Scientist: What is the starting design, and how does it sit on the target?

Colleague: It is a 78-residue minibinder against an HTH araC/xylS-type domain-containing protein from an uncultured Woeseiaceae bacterium. Every structure and binding effect here is a model prediction, not an experimental finding.

Target: MKHGGDFIDSLNRVLGQSYTTSTLSVSQMAARMRISERQLQRRVKALTGLSPKQYLRRYRLEQSLVYLRDGVPVGEVAKAAGFSSHAYFTSCFKAEFGATPSRFQQGCR

Starting design: MSREERRRKAARVRKRAARLADERGYSPELRSIMQDFFRSYADNPAEANETFVRSAMRPAEAEEARSFIGMVFDLLAQ

Backbone model:
Amino acid sequence: MKHGGDFIDSLNRVLGQSYTTSTLSVSQMAARMRISERQLQRRVKALTGLSPKQYLRRYRLEQSLVYLRDGVPVGEVAKAAGFSSHAYFTSCFKAEFGATPSRFQQGCR
Amino acid sequence: MSREERRRKAARVRKRAARLADERGYSPELRSIMQDFFRSYADNPAEANETFVRSAMRPAEAEEARSFIGMVFDLLAQ
């Protein structure tokens, strides 16, 4: 069996190809990883402390930093990062990083 | 905003942020990350902002890091 880092690298590669689809399910993640949902849940929790759904949300938030850095308008970033609603995205972003997306991008100008 | 204007803003905000960081007891590690941030902010603020957030979230307790990040960006917005 490979290192835990190899698993996370593979997961990040899968997510890099699919995270922008707002309806991406844990079932679809597991299928792309070629493991069962139970295995995906167990291994992601063991390696990261998060459920696969929580991990995907965090992945999207981390990708949104790049969109904001590159100057994508805040109103467009939620959809670009795979969030179904701007309000939910703003709430999650602030909860994760301590500042709203707007506040973060303001500093870039 | 010109590089010169960003430099002056960064100097003012850095002093204020350092005072608040002392008062609030943020870790030396977060304060070091802030120093790096202000060193690069004037030249490339977008990259500096991203690097700051990513760096601050690694070593600190999540609540402390979020409070710290929020404080810095609030000051920059003034």

The binder mainly uses helices 3 and 4. Its V53, I69 and F73 cover a hydrophobic patch formed by the target's L65, F97, A99 and F104. Binder E50 and D74 form salt bridges with target R69 and R103, while binder Y41, N49, R54 and R66 hydrogen-bond to the target's backbone.

Scientist: I'm curious whether the binder mutant V53L/G70E holds the target more firmly than the starting design.

Colleague: No, far less firmly, by prediction. No reliable pose emerges. V53 sat against target L65, F97 and F104, and G70 grazed target G98. Larger side chains may crowd these spots, but either substitution could be responsible.

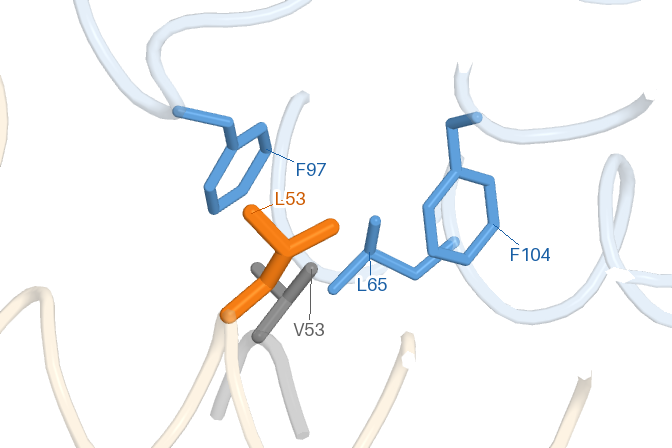
V53L beside target L65, F97 and F104, with the old side chain gray, the new one orange and target residues blue. The close-ups each come from a single predicted structure, whose polar contacts are dashed; the text follows the consensus of the predictions, so the two can differ.

Scientist: How would you describe the impact of Q35E/N49M?

Colleague: Strongly positive, the model says, making this the best design so far. Position 35 has no lasting target contact either way. On helix 3, N49 hydrogen-bonded to target F104's backbone; methionine instead lies across F104, G107 and C108. That broader nonpolar contact plausibly helps, though the substitutions aren't tested separately.

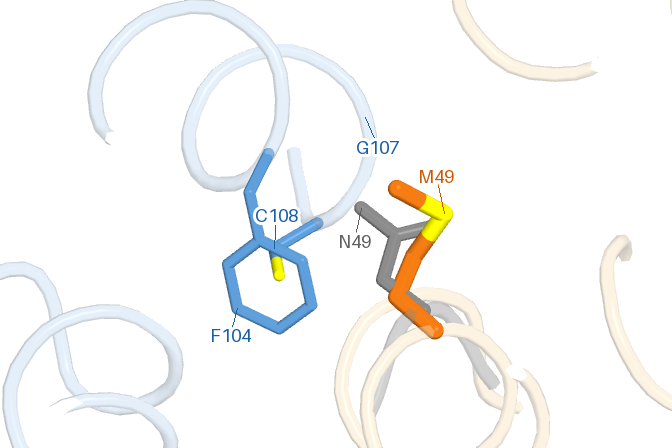
N49M with target F104, G107 and C108.

Scientist: Should E50S/V53L be avoided?

Colleague: Yes, predicted binding drops. Serine gives up the salt bridge to target R69 and only brushes it. Leucine keeps valine's partners, while binder R54 loses its hold on target E62 and L65. Either change could account for the drop.

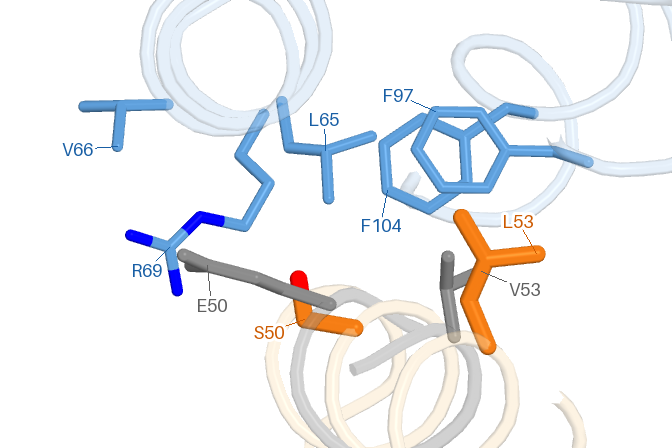
E50S/V53L near target L65, R69, F97 and F104.

Scientist: Y41W: keep or toss, binding-wise?

Colleague: Keep; modelled binding improves, so it joins the best design so far. Tryptophan, on helix 2, retains the hydrogen bond to target G107's backbone but loses tyrosine's packing there. The contacts don't explain the gain.

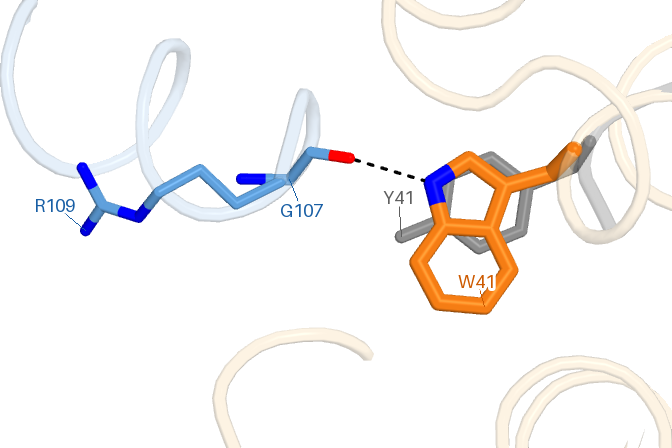
Y41W beside target G107 and R109.

Scientist: Does P45M/M49F/M57K improve complementarity at the interface?

Colleague: No, predicted binding worsens sharply, with no dependable pose. P45 rested on target C108 and R109, M49 around F104, and M57 on F97. A rigid ring at 49 or a charge beside F97 might fit poorly, but the effects can't be separated.

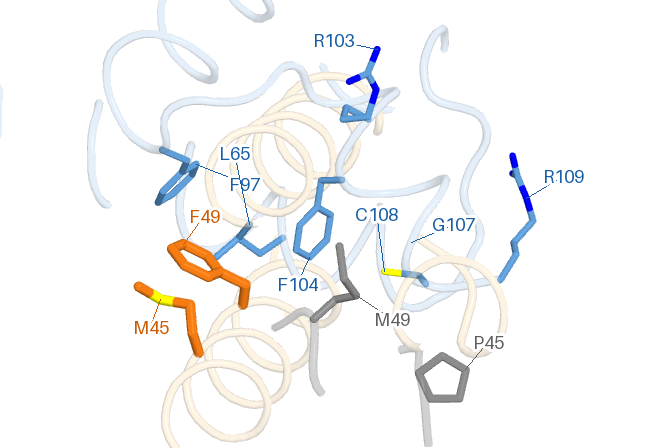
P45M/M49F laid onto the earlier pose, near target F104, G107, C108 and R109.

Scientist: Does V53A/I69V weaken the interaction?

Colleague: Yes, greatly, in the prediction. Alanine still reaches valine's partners, but V69 on helix 4 hardly meets target F97, and binder F73 leaves target R103. Shrinking both side chains probably underfills the hydrophobic patch, despite new contacts with target R58 and E62.

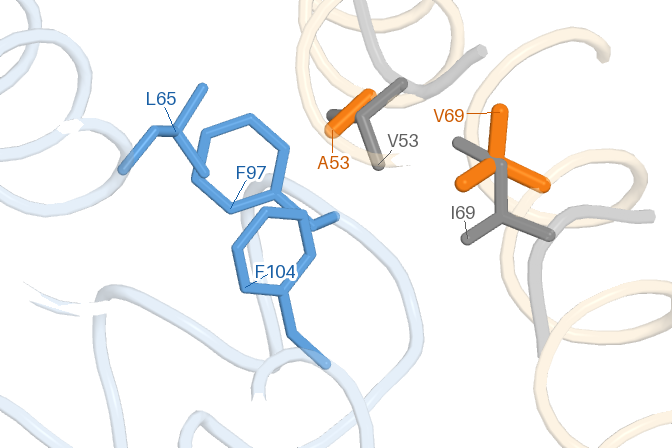
V53A/I69V with target L65, F97 and F104.

Scientist: And does V53A alone bind more firmly than the best design so far?

Colleague: No, it is predicted to bind less firmly. The pose shifts, alanine keeps only target F97, and binder W41 trades its hydrogen bond for packing. Valine's extra methyl groups seem to help seat the binder.

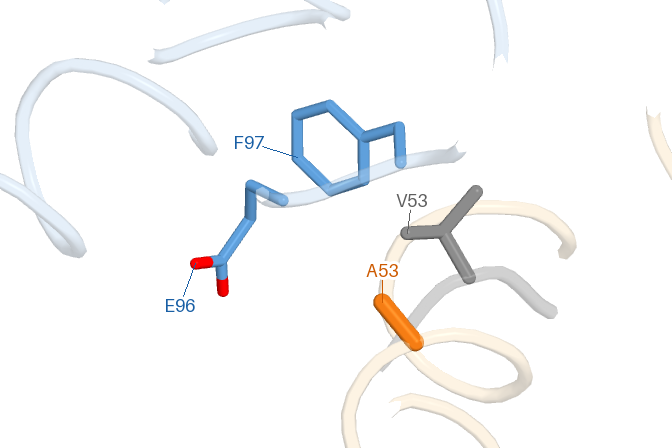
V53A near target E96 and F97, with the old binder laid onto the new pose.

Scientist: What impact does W41Y/M49S/E50L have?

Colleague: Positive, most likely, and this mutant becomes the best design so far. The restored tyrosine hydrogen-bonds to the backbone of target G107 and R109. Serine bonds to G107's backbone too, while still touching F104 and C108. Leucine packs against target L65 and R69, and binder E47 takes over the R69 salt bridge. The set appears to add nonpolar contact while preserving the charge pairing, but no single substitution can take the credit.

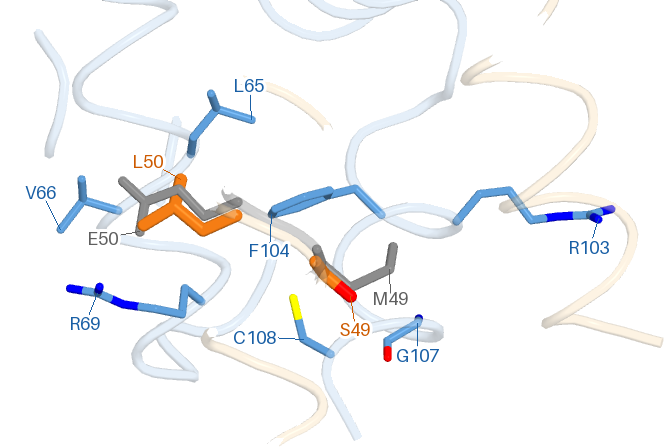
M49S/E50L with target L65, R69, F104, G107 and C108.

Scientist: Should S49L be avoided?

Colleague: Yes, computed binding falls steeply. Leucine loses the bond to target G107 and the contact with F104, and binder Y41 and P45 let go of target R109. Methionine was accommodated here earlier, so leucine's branched shape and missing hydroxyl may matter more than size alone.

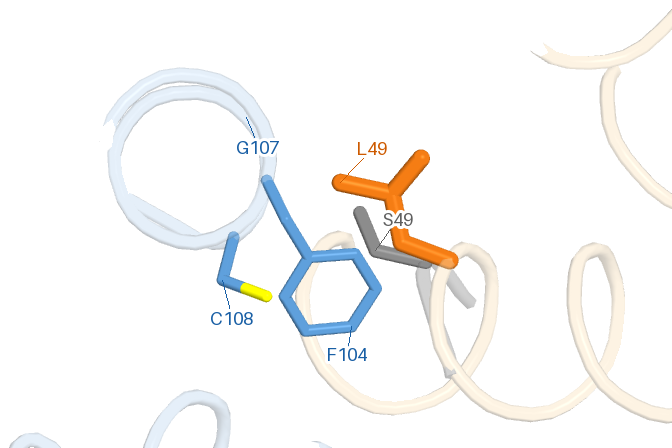
S49L beside target F104, G107 and C108.

Scientist: Keep or toss A46M/S49T/F73L?

Colleague: Toss; predicted binding is much worse. M46 and T49 preserve their predecessors' contacts, but L73 retains only target A99 and F104, losing R103 and G107. The aromatic ring's reach may be missed, though crowding at 46 or 49 is also possible.

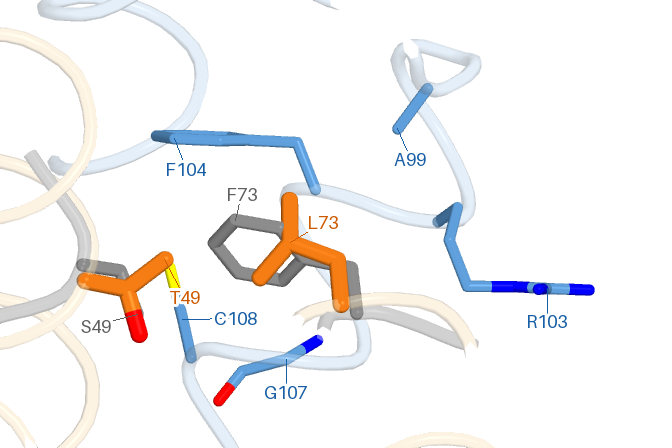
S49T/F73L with target A99, R103, F104, G107 and C108.

Scientist: Does V53A/I69V/D74N make the interface more complementary?

Colleague: No, modelled binding worsens considerably. Position 69 again pulls back from target F97, and neutral asparagine swaps the R103 salt bridge for a bond to target G98's backbone. The first two substitutions already fared badly together, so D74N's share is unclear.

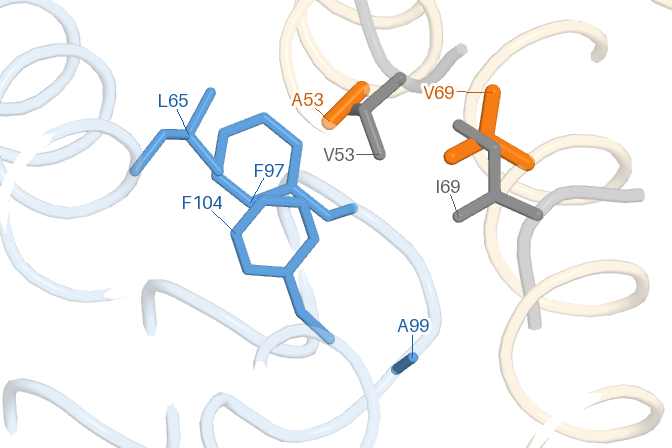
V53A/I69V near target L65, F97, A99 and F104.

Scientist: Does I69H weaken the interaction?

Colleague: Yes, the predicted loss is large. Histidine hydrogen-bonds to target F97's backbone but gives up isoleucine's packing, and binder Y41 loses its bond to target R109. A polar bond seems a poor replacement for hydrophobic contact here.

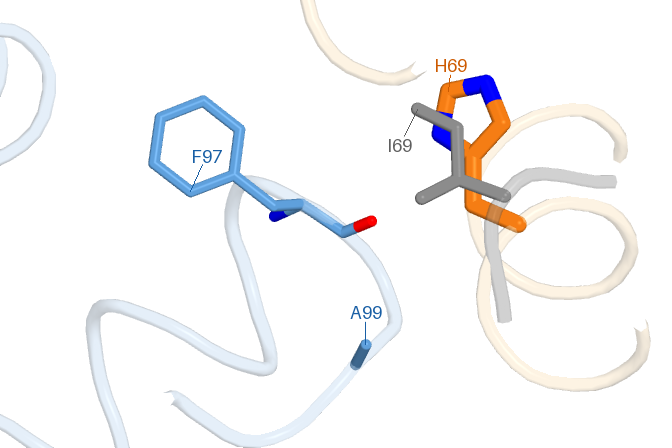
I69H beside target F97 and A99.

Scientist: I'm curious whether A46L grips more firmly than the best design so far.

Colleague: No, much less firmly, according to the model. Leucine still touches target R69 and C108, but the backbone-to-backbone bond with C108 disappears, as does binder S49's bond to G107. The added bulk probably nudges helix 3 away from the target's tail.

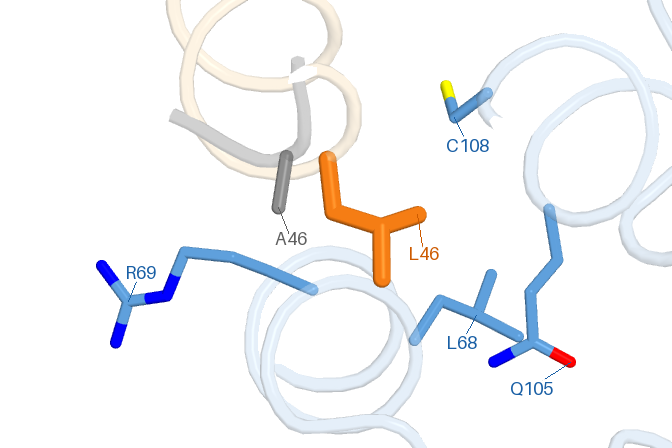
A46L with target L68, R69, Q105 and C108.

Scientist: How would you describe the effect of R6V/P45I/R66I?

Colleague: Very negative, by prediction, and no credible pose remains. R6 only skimmed target R109, while P45 lay against C108 and R109. R66, on helix 4, bonded to the backbone of target A95 and E96, which isoleucine's side chain cannot do. That is one possible cause.

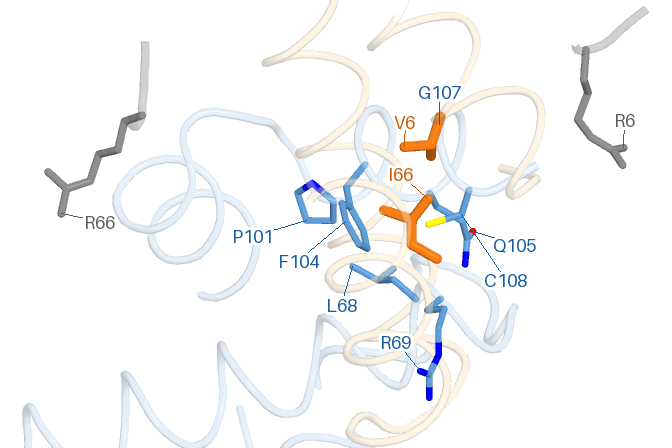
R6V/R66I laid onto the earlier pose, with target R69, F104, G107 and C108 among the residues drawn.

Scientist: Should L76R/A77W be avoided?

Colleague: Yes, expected binding drops a long way. L76 grazed target G107 and A77 rested against target R103; neither replacement keeps a stable contact. Arginine near R103 may be repelled, or tryptophan may lack room.

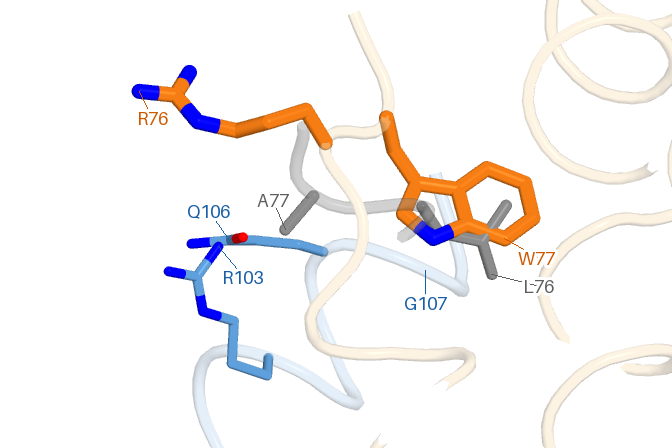
L76R/A77W near target R103, Q106 and G107.

Scientist: V53I/I69V: keep or toss?

Colleague: Toss; predicted binding worsens. I53 keeps the same partners, while V69 only brushes target F97 and A99. Adding a carbon at one position apparently doesn't make up for removing it at the other.

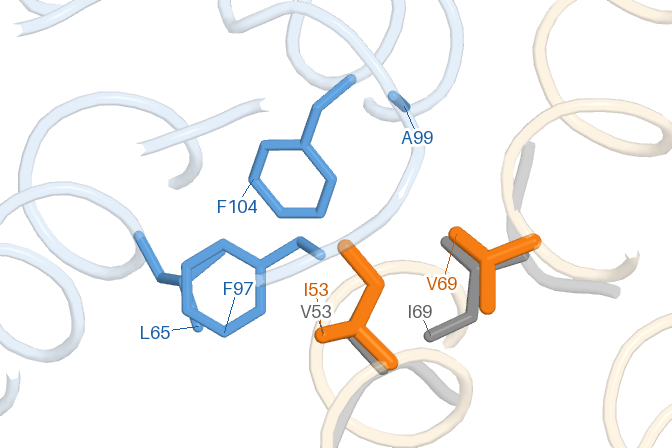
V53I/I69V with target L65, F97, A99 and F104.

Scientist: Does L50M/R66L improve the fit?

Colleague: No, computed binding is far worse, without a trustworthy pose. L50 lay against target L65 and R69. Replacing R66 removes a like charge near target R58, but also the group that bonds to the A95 and E96 backbone. Both mutants lacking R66 lose their pose, though each carries other substitutions.

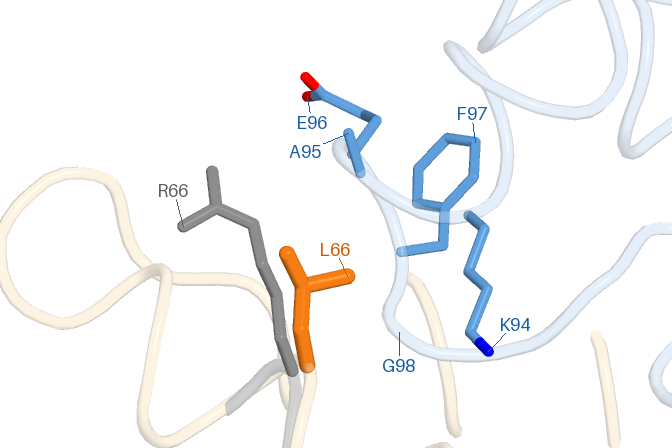
R66L laid onto the earlier pose, beside target A95, E96, F97 and G98.

Scientist: Which design is best overall?

Colleague: The one carrying Q35E/N49S/E50L relative to the start, with tyrosine back at 41. It is predicted to bind far better than the starting design, with a confidently modelled interface.

Final design: MSREERRRKAARVRKRAARLADERGYSPELRSIMEDFFRSYADNPAEASLTFVRSAMRPAEAEEARSFIGMVFDLLAQ

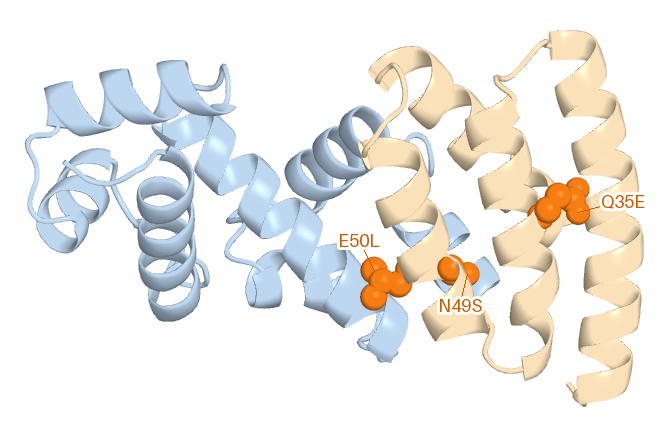
The final complex, with the target pale blue, the binder pale orange and side chains that differ from the start as orange spheres.

Scientist: So what does this target want from a binder?

Colleague: The predictions favor well-fitted hydrophobic side chains over its L65, F97 and F104 patch: binder V53 and I69, flanked by L50 and aromatic F73. Against the target's tail, from G107 to R109, they favor a small residue at 46 and hydrogen-bond donors at 41 and 49. Tyrosine and serine fill those roles in the best combination, though tryptophan and methionine featured in earlier gains. Around the rim, binder E47, R54 and D74 pair with target R69, E62 and R103, and binder R66 holds the A95 and E96 backbone.

The clearest things to avoid are alanine at 53, histidine at 69, and leucine at 46 or 49, each predicted to hurt on its own. Shortening I69, replacing P45, R66 or F73, and enlarging positions 76 and 77 also look unfavorable, though that evidence comes only from combined substitutions.